Engineer: The target is tRNA dimethylallyltransferase from Negativicutes: MEKFKLIVILGATAVGKTALSLSLAKKLSTEIISGDSMLVYKGFDIGSAKPNKTELAEVKHHLIDILPPNAKYNVMDFCDEAKKIIANLNSAGKIPILAGGTGLYIKSLIEGYEFSEDKTKSTKSYFSKNGELVYDTFVIGLRRERGALYERINKRVEMMAKDGLFEEVENLLKYTDKTSQSMQGIGYKEVVSYLNNEISKAESIENIKKNTRHFAKRQFTWYKKMPYISWYDIDGLSEDEIFEKVYFDVMRRFSSSAQI

The starting nanobody, numbered sequentially, is: QVQLVESGGGSAQPGGSLRLSCAVSGSTSNIIGMGWFRQAPGKQRELVARIFSRKGSTNYADSVKGRFTISRDNGWNTVYLQSNSLKPEDSAVYYCNVLRENIELQEIEDYWGQGTQVTVSS

Where does it sit?

Analyst: On a largely helical surface. CDR1 reaches target Gln181, CDR2 covers target Met76 and Phe115 beside an acidic patch, and CDR3 extends from target Tyr105 to Arg218. All structures and outcomes here are computed, not measured.

Engineer: In the binder, CDR2's Phe52 rests on target Met76 and Phe115, and CDR3's Glu107 grazes target Leu104. How would you classify F52W + E107F?

Analyst: Detrimental to predicted affinity. Trp52 keeps both partners and adds target Ser116, while Phe107 finds little to touch. Binder Ser53 loses its hydrogen bond to target Asn74, so the larger ring at 52 may disturb its neighbour.

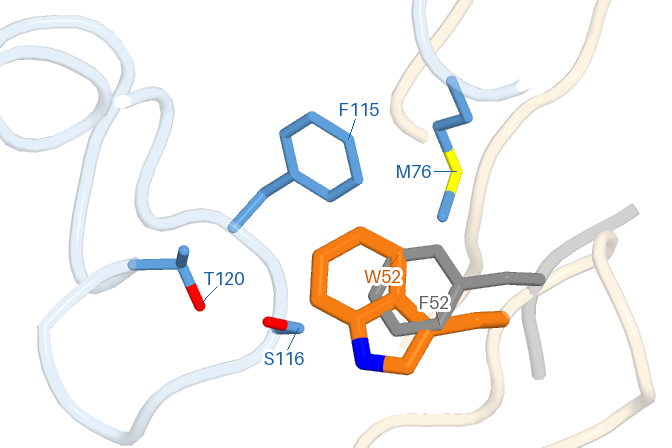
F52W near target Met76, Phe115 and Ser116, with the old side chain gray, the new one orange and target residues blue. Each close-up shows one of several predicted models, with close polar atoms joined by dashes; some don't hold up in repeat predictions, and the text doesn't count them.

Engineer: CDR1's Ile32 touches target Asn74, Met76 and Phe115. CDR2's Arg54 forms salt bridges with target Asp77, Asp80 and Glu81, and its Lys55 lies near target Lys84. CDR3's Asp110 grazes target Lys121 and Thr123. After I32F + R54N + K55G + D110N, how well does it bind?

Analyst: Less well, the prediction says. The pose shifts, Phe32 trades target Met76 for Val75, and Asn54 offers a hydrogen bond to target Asp80 in place of the salt bridges. No single replacement can be blamed.

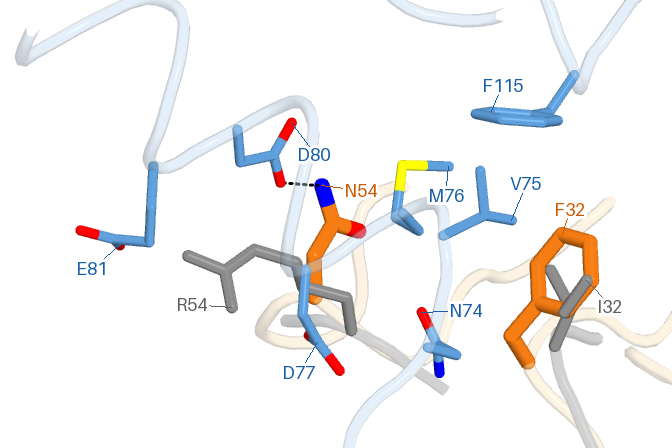
R54N and I32F near target Asn74, Met76, Asp77, Asp80 and Phe115.

Engineer: CDR1's Asn30 hydrogen-bonds to target Gln181, and CDR3's Leu99 touches target Phe115. Changing these along with binder Phe52 and Arg54, what is expected of N30I + F52Y + R54V + L99T?

Analyst: Likely impaired relative to the start. Tyr52 and Thr99 keep the old partners, but the nonpolar Ile30 and Val54 give up a hydrogen bond and the salt bridges, which may contribute.

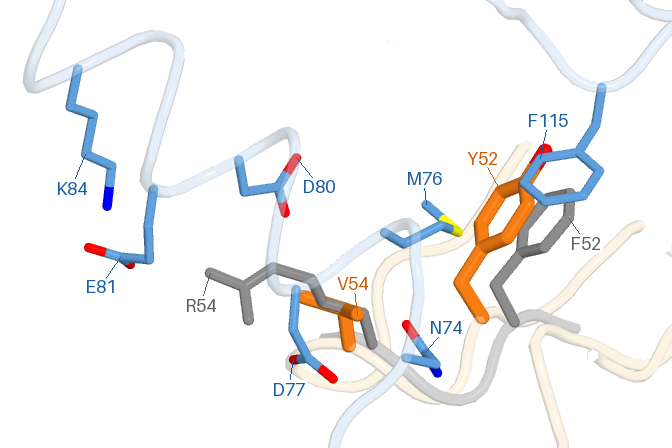
R54V and F52Y near target Met76, Asp77, Asp80 and Phe115.

Engineer: CDR3's Glu104 forms a salt bridge with target Lys189. Does E104Q strengthen or weaken the complex?

Analyst: It is predicted to weaken it. Gln104 only brushes target Gln184 and Arg218. Glutamine is nearly the same size as glutamate, so the missing charge is the likely cause.

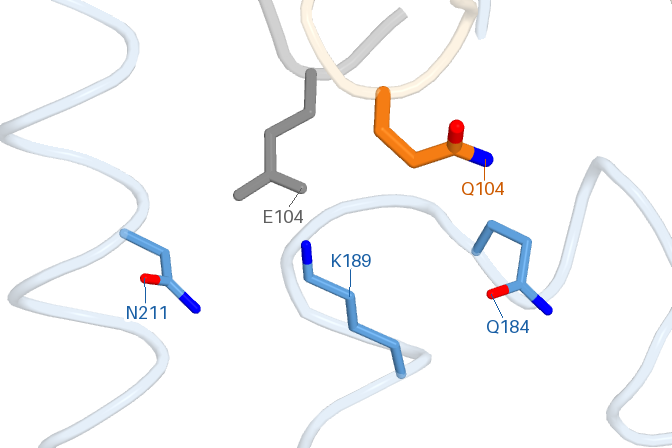
E104Q near target Gln184, Lys189 and Asn211.

Engineer: CDR3's Glu101 hydrogen-bonds to target Tyr105 and the backbone of target Val75. It changes alongside binder Phe52, Leu99 and Glu107 in F52H + L99I + E101P + E107G. Enhancing, neutral or detrimental?

Analyst: Strongly detrimental, as computed. No reliable pose emerges, so there are no contacts to interpret. Proline cannot reproduce glutamate's hydrogen bonds, and both proline and glycine could reshape the loop.

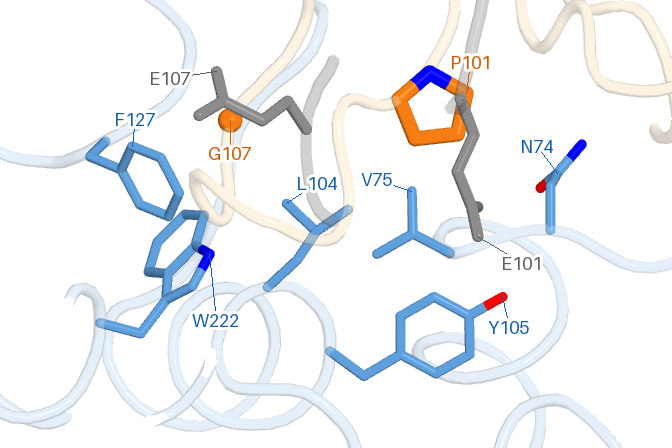
E101P and E107G, laid onto the earlier design's pose, near target Val75, Leu104, Tyr105 and Trp222.

Engineer: F52G alone removes the ring lying against target Met76 and Phe115. How well does that mutant bind?

Analyst: Probably less well, by prediction, so the start remains the working design. Gly52 makes no lasting contact, which suggests this hydrophobic patch needs a side chain covering it.

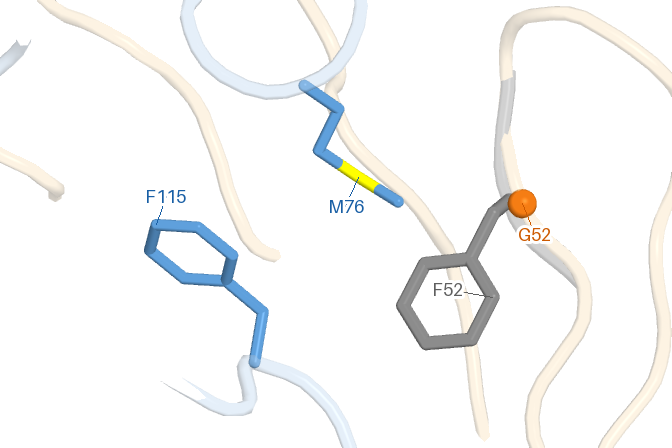
F52G beside target Met76 and Phe115.

Engineer: CDR1's Ser29 only just reaches target Gln181. What is the expected outcome of S29N?

Analyst: Likely improved, and it becomes the working design. Asn29 lies against target Gln181 and hydrogen-bonds to the backbone of target Thr179, plausibly because the amide reaches farther than a hydroxyl. The backbones of binder Ile31 and Glu104 also gain hydrogen bonds to target Asn74 and Arg218, respectively.

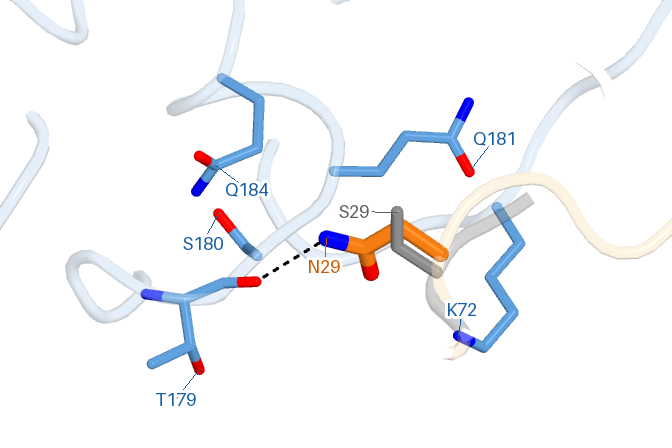
S29N near target Thr179, Ser180 and Gln181.

Engineer: Binder Leu99 now touches target Tyr126, and Glu101 still bonds to target Val75 and Tyr105. Does L99V + E101S strengthen or weaken the complex?

Analyst: It greatly weakens the modelled complex. Val99 touches target Thr123, while Ser101 merely skims target Leu104. Serine is probably too short to make glutamate's hydrogen bonds, though the valine may share the blame.

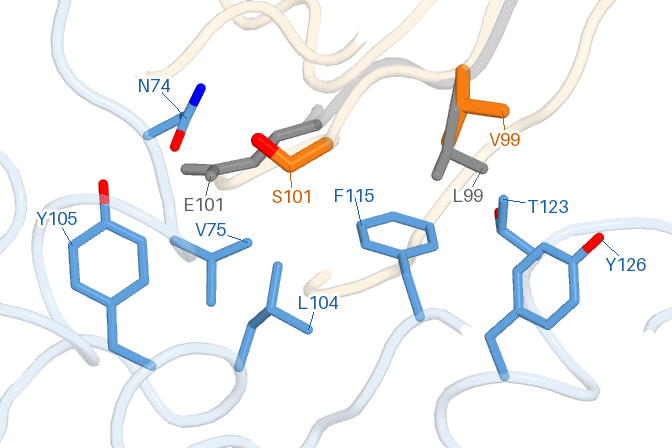
E101S and L99V near target Val75, Tyr105, Thr123 and Tyr126.

Engineer: In CDR3, Leu105 touches target Arg218, Gln106 touches target Phe215 and Gln219, and Asp110 hydrogen-bonds to target Ser122. Binder Arg54 still pairs with the acidic patch. How would you classify R54S + L105Q + Q106E + D110E?

Analyst: Enhancing, as predicted, and all four carry forward. Ser54 hydrogen-bonds to target Asp77 and Asp80, while binder Lys55 gains a salt bridge to that Asp80, so the arginine appears dispensable. Gln105 and Glu110 retain target Arg218 and Ser122, respectively. Glu106 bonds to the backbone of target Gly103 and Leu104, where amide groups may suit a carboxylate. The credit cannot be divided.

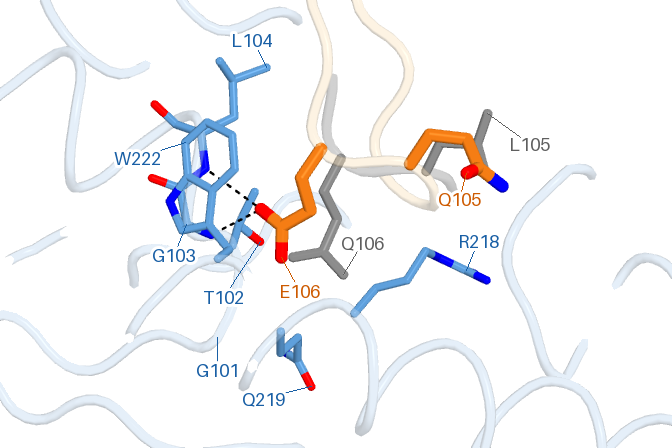
Q106E and L105Q near target Gly103, Leu104, Arg218 and Trp222.

Engineer: CDR3's Ile103 rests on target Ser37 and Tyr105. Binder Leu99 now touches target Thr123, Glu110 bonds to target Ser122, and Phe52 covers its hydrophobic patch. How well does F52S + L99N + I103F + E110L bind?

Analyst: It is expected to bind far less well. The pose shifts: Phe103 lies against target Tyr73, Asn74 and Gln181, Ser52 hardly reaches target Met76, and binder positions 29 and 110 lose their hydrogen bonds. A new bond from Asn99 to target Tyr113 apparently cannot offset so much disruption.

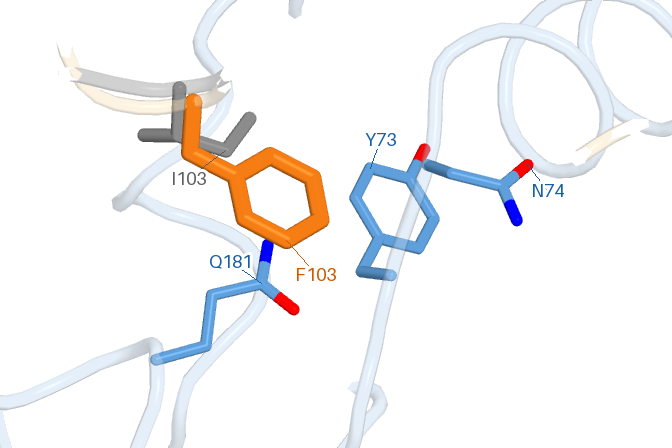
I103F near target Tyr73, Asn74 and Gln181, with the old binder laid onto the new pose.

Engineer: Binder Phe52 touches target Met76, Phe115 and Ser116, and Ser54 bonds to target Asp77 and Asp80. What is expected of F52N + S54Y against the working design?

Analyst: Likely severely impaired. Asn52 has no stable partner, and Tyr54 leans on target Asp80 without hydrogen bonding. CDR2 probably suffers from losing hydrophobic and polar contacts together.

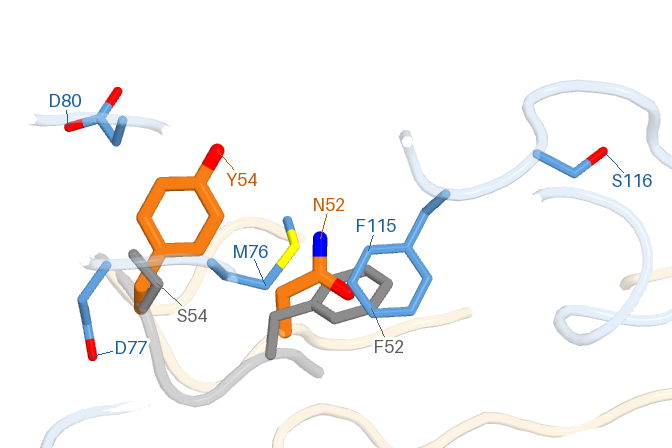
S54Y and F52N near target Met76, Asp77, Asp80 and Phe115.

Engineer: F52W + I103N enlarges that same ring and replaces the isoleucine on target Ser37 and Tyr105. Stronger or weaker?

Analyst: Much weaker in the prediction. Trp52 still covers target Met76 and Phe115, but Asn103 scarcely meets target Tyr105. A polar amide may pack poorly there, although tryptophan has also appeared in another losing mutant.

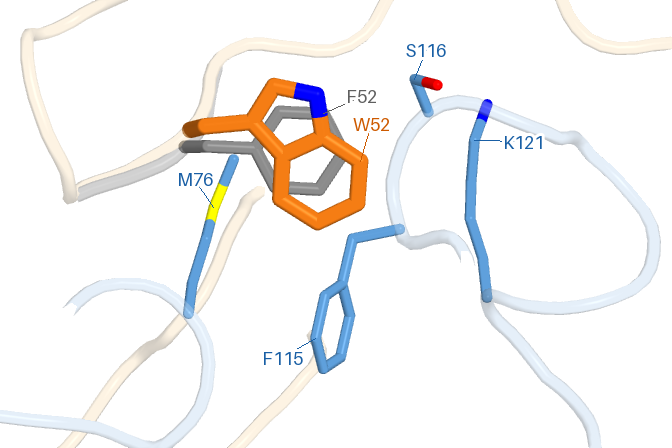
F52W near target Met76, Phe115, Ser116 and Lys121.

Engineer: And how would you classify I103L alone, at that contact with target Ser37 and Tyr105?

Analyst: Neutral for computed affinity, so Ile103 stays. Leu103 keeps target Tyr105 and loses target Ser37, suggesting that aliphatic packing against the tyrosine matters more than the exact branching.

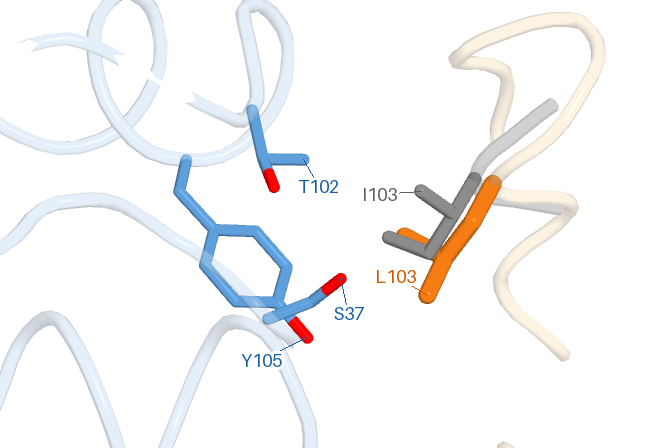
I103L near target Ser37, Thr102 and Tyr105.

Engineer: CDR2's Ser53 hydrogen-bonds to target Asn74, and binder Leu99 rests on target Thr123. After S53T + L99F, how well does it bind?

Analyst: Probably better, according to the prediction, and both join the working design. Thr53 and Phe99 keep the same partners, so the contacts do not explain the gain. Threonine might steady the loop, or the ring might fill space better.

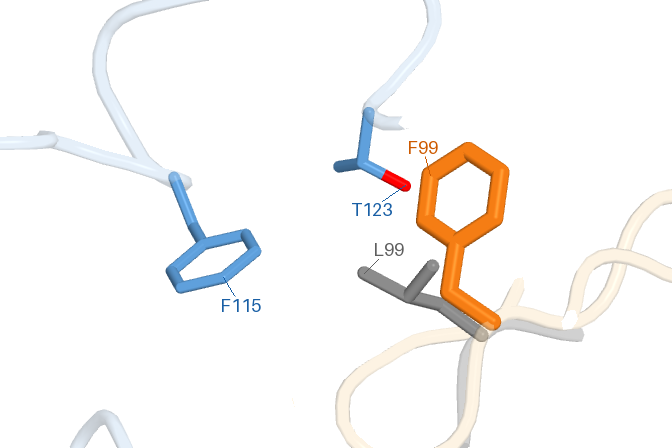
L99F near target Phe115 and Thr123.

Engineer: CDR2's Asn59 hydrogen-bonds to the backbone of target Ser116, and Phe99 lies on target Thr123. What is the expected outcome of N59D + F99D?

Analyst: Likely impaired. Asp59 loses that hydrogen bond. Asp99 gains bonds to target Thr123, but binder Glu110 loses its own to that residue's backbone, so the two acids may compete.

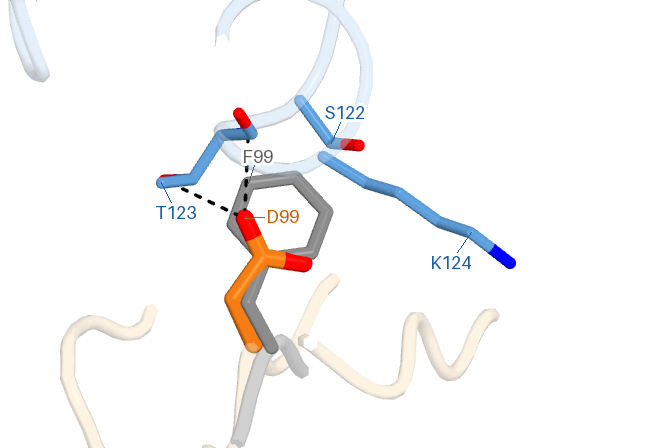
F99D near target Ser122, Thr123 and Lys124.

Engineer: Binder Lys55 pairs with target Asp80, while Glu110 hydrogen-bonds to target Ser122 and Thr123. Does K55I + E110D strengthen or weaken the complex?

Analyst: It is predicted to weaken it sharply. Ile55 holds no contact, and Asp110 only brushes the glutamate's former partners. Lost charge at 55 and shorter reach at 110 are both plausible causes.

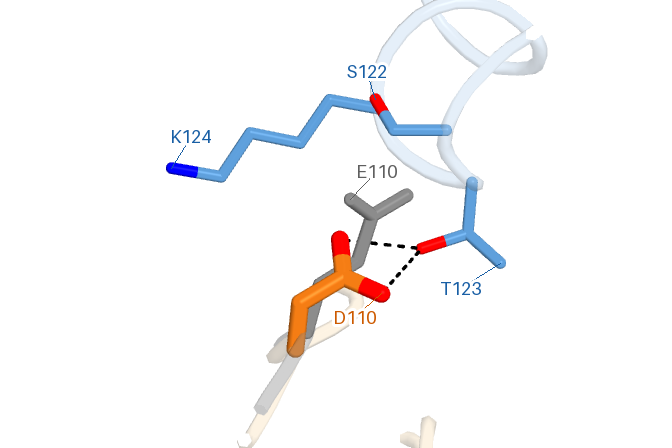
E110D near target Ser122, Thr123 and Lys124.

Engineer: How would you classify N59D alone, replacing the amide bonded to target Ser116?

Analyst: Detrimental to predicted affinity. Asp59 touches that serine without the hydrogen bond, probably because asparagine can donate to a backbone carbonyl and aspartate cannot. This replacement could therefore account for the loss with N59D + F99D.

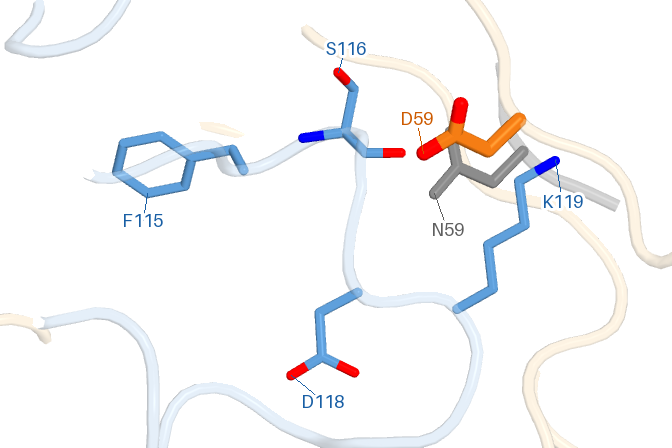
N59D near target Ser116, Asp118 and Lys119.

Engineer: Which design is best overall?

Analyst: The one carrying S29N + S53T + R54S + L99F + L105Q + Q106E + D110E. Its interface is confidently modelled, and it is predicted to bind far better than the start: QVQLVESGGGSAQPGGSLRLSCAVSGSTNNIIGMGWFRQAPGKQRELVARIFTSKGSTNYADSVKGRFTISRDNGWNTVYLQSNSLKPEDSAVYYCNVFRENIEQEEIEEYWGQGTQVTVSS

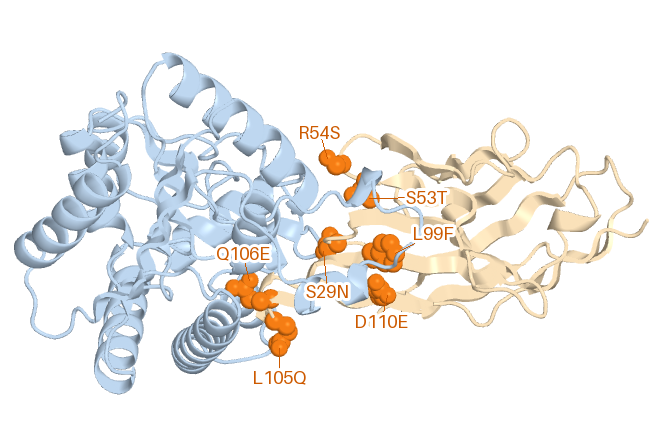
The final complex, with the target pale blue, the binder pale orange and side chains that differ from the start as orange spheres.

Engineer: What does this target want from a binder?

Analyst: From single replacements, the predictions favor Phe52 over target Met76 and Phe115, a negative charge at binder position 104 facing target Lys189, and asparagines at 29 and 59 bonding to the target's backbone. Either isoleucine or leucine suits position 103.

From combined replacements, and so less certainly, they favor glutamates at 101, 106 and 110, reaching the backbone around target Val75, Gly103 and Thr123, respectively. They also favor small hydroxyl side chains at 53 and 54, Lys55 beside target Asp80, and phenylalanine at 99.

They argue against removing the charge at 104, putting aspartate at 59, shortening the glutamates at 101 or 110, and replacing Phe52, since every mutant that changes it fares worse.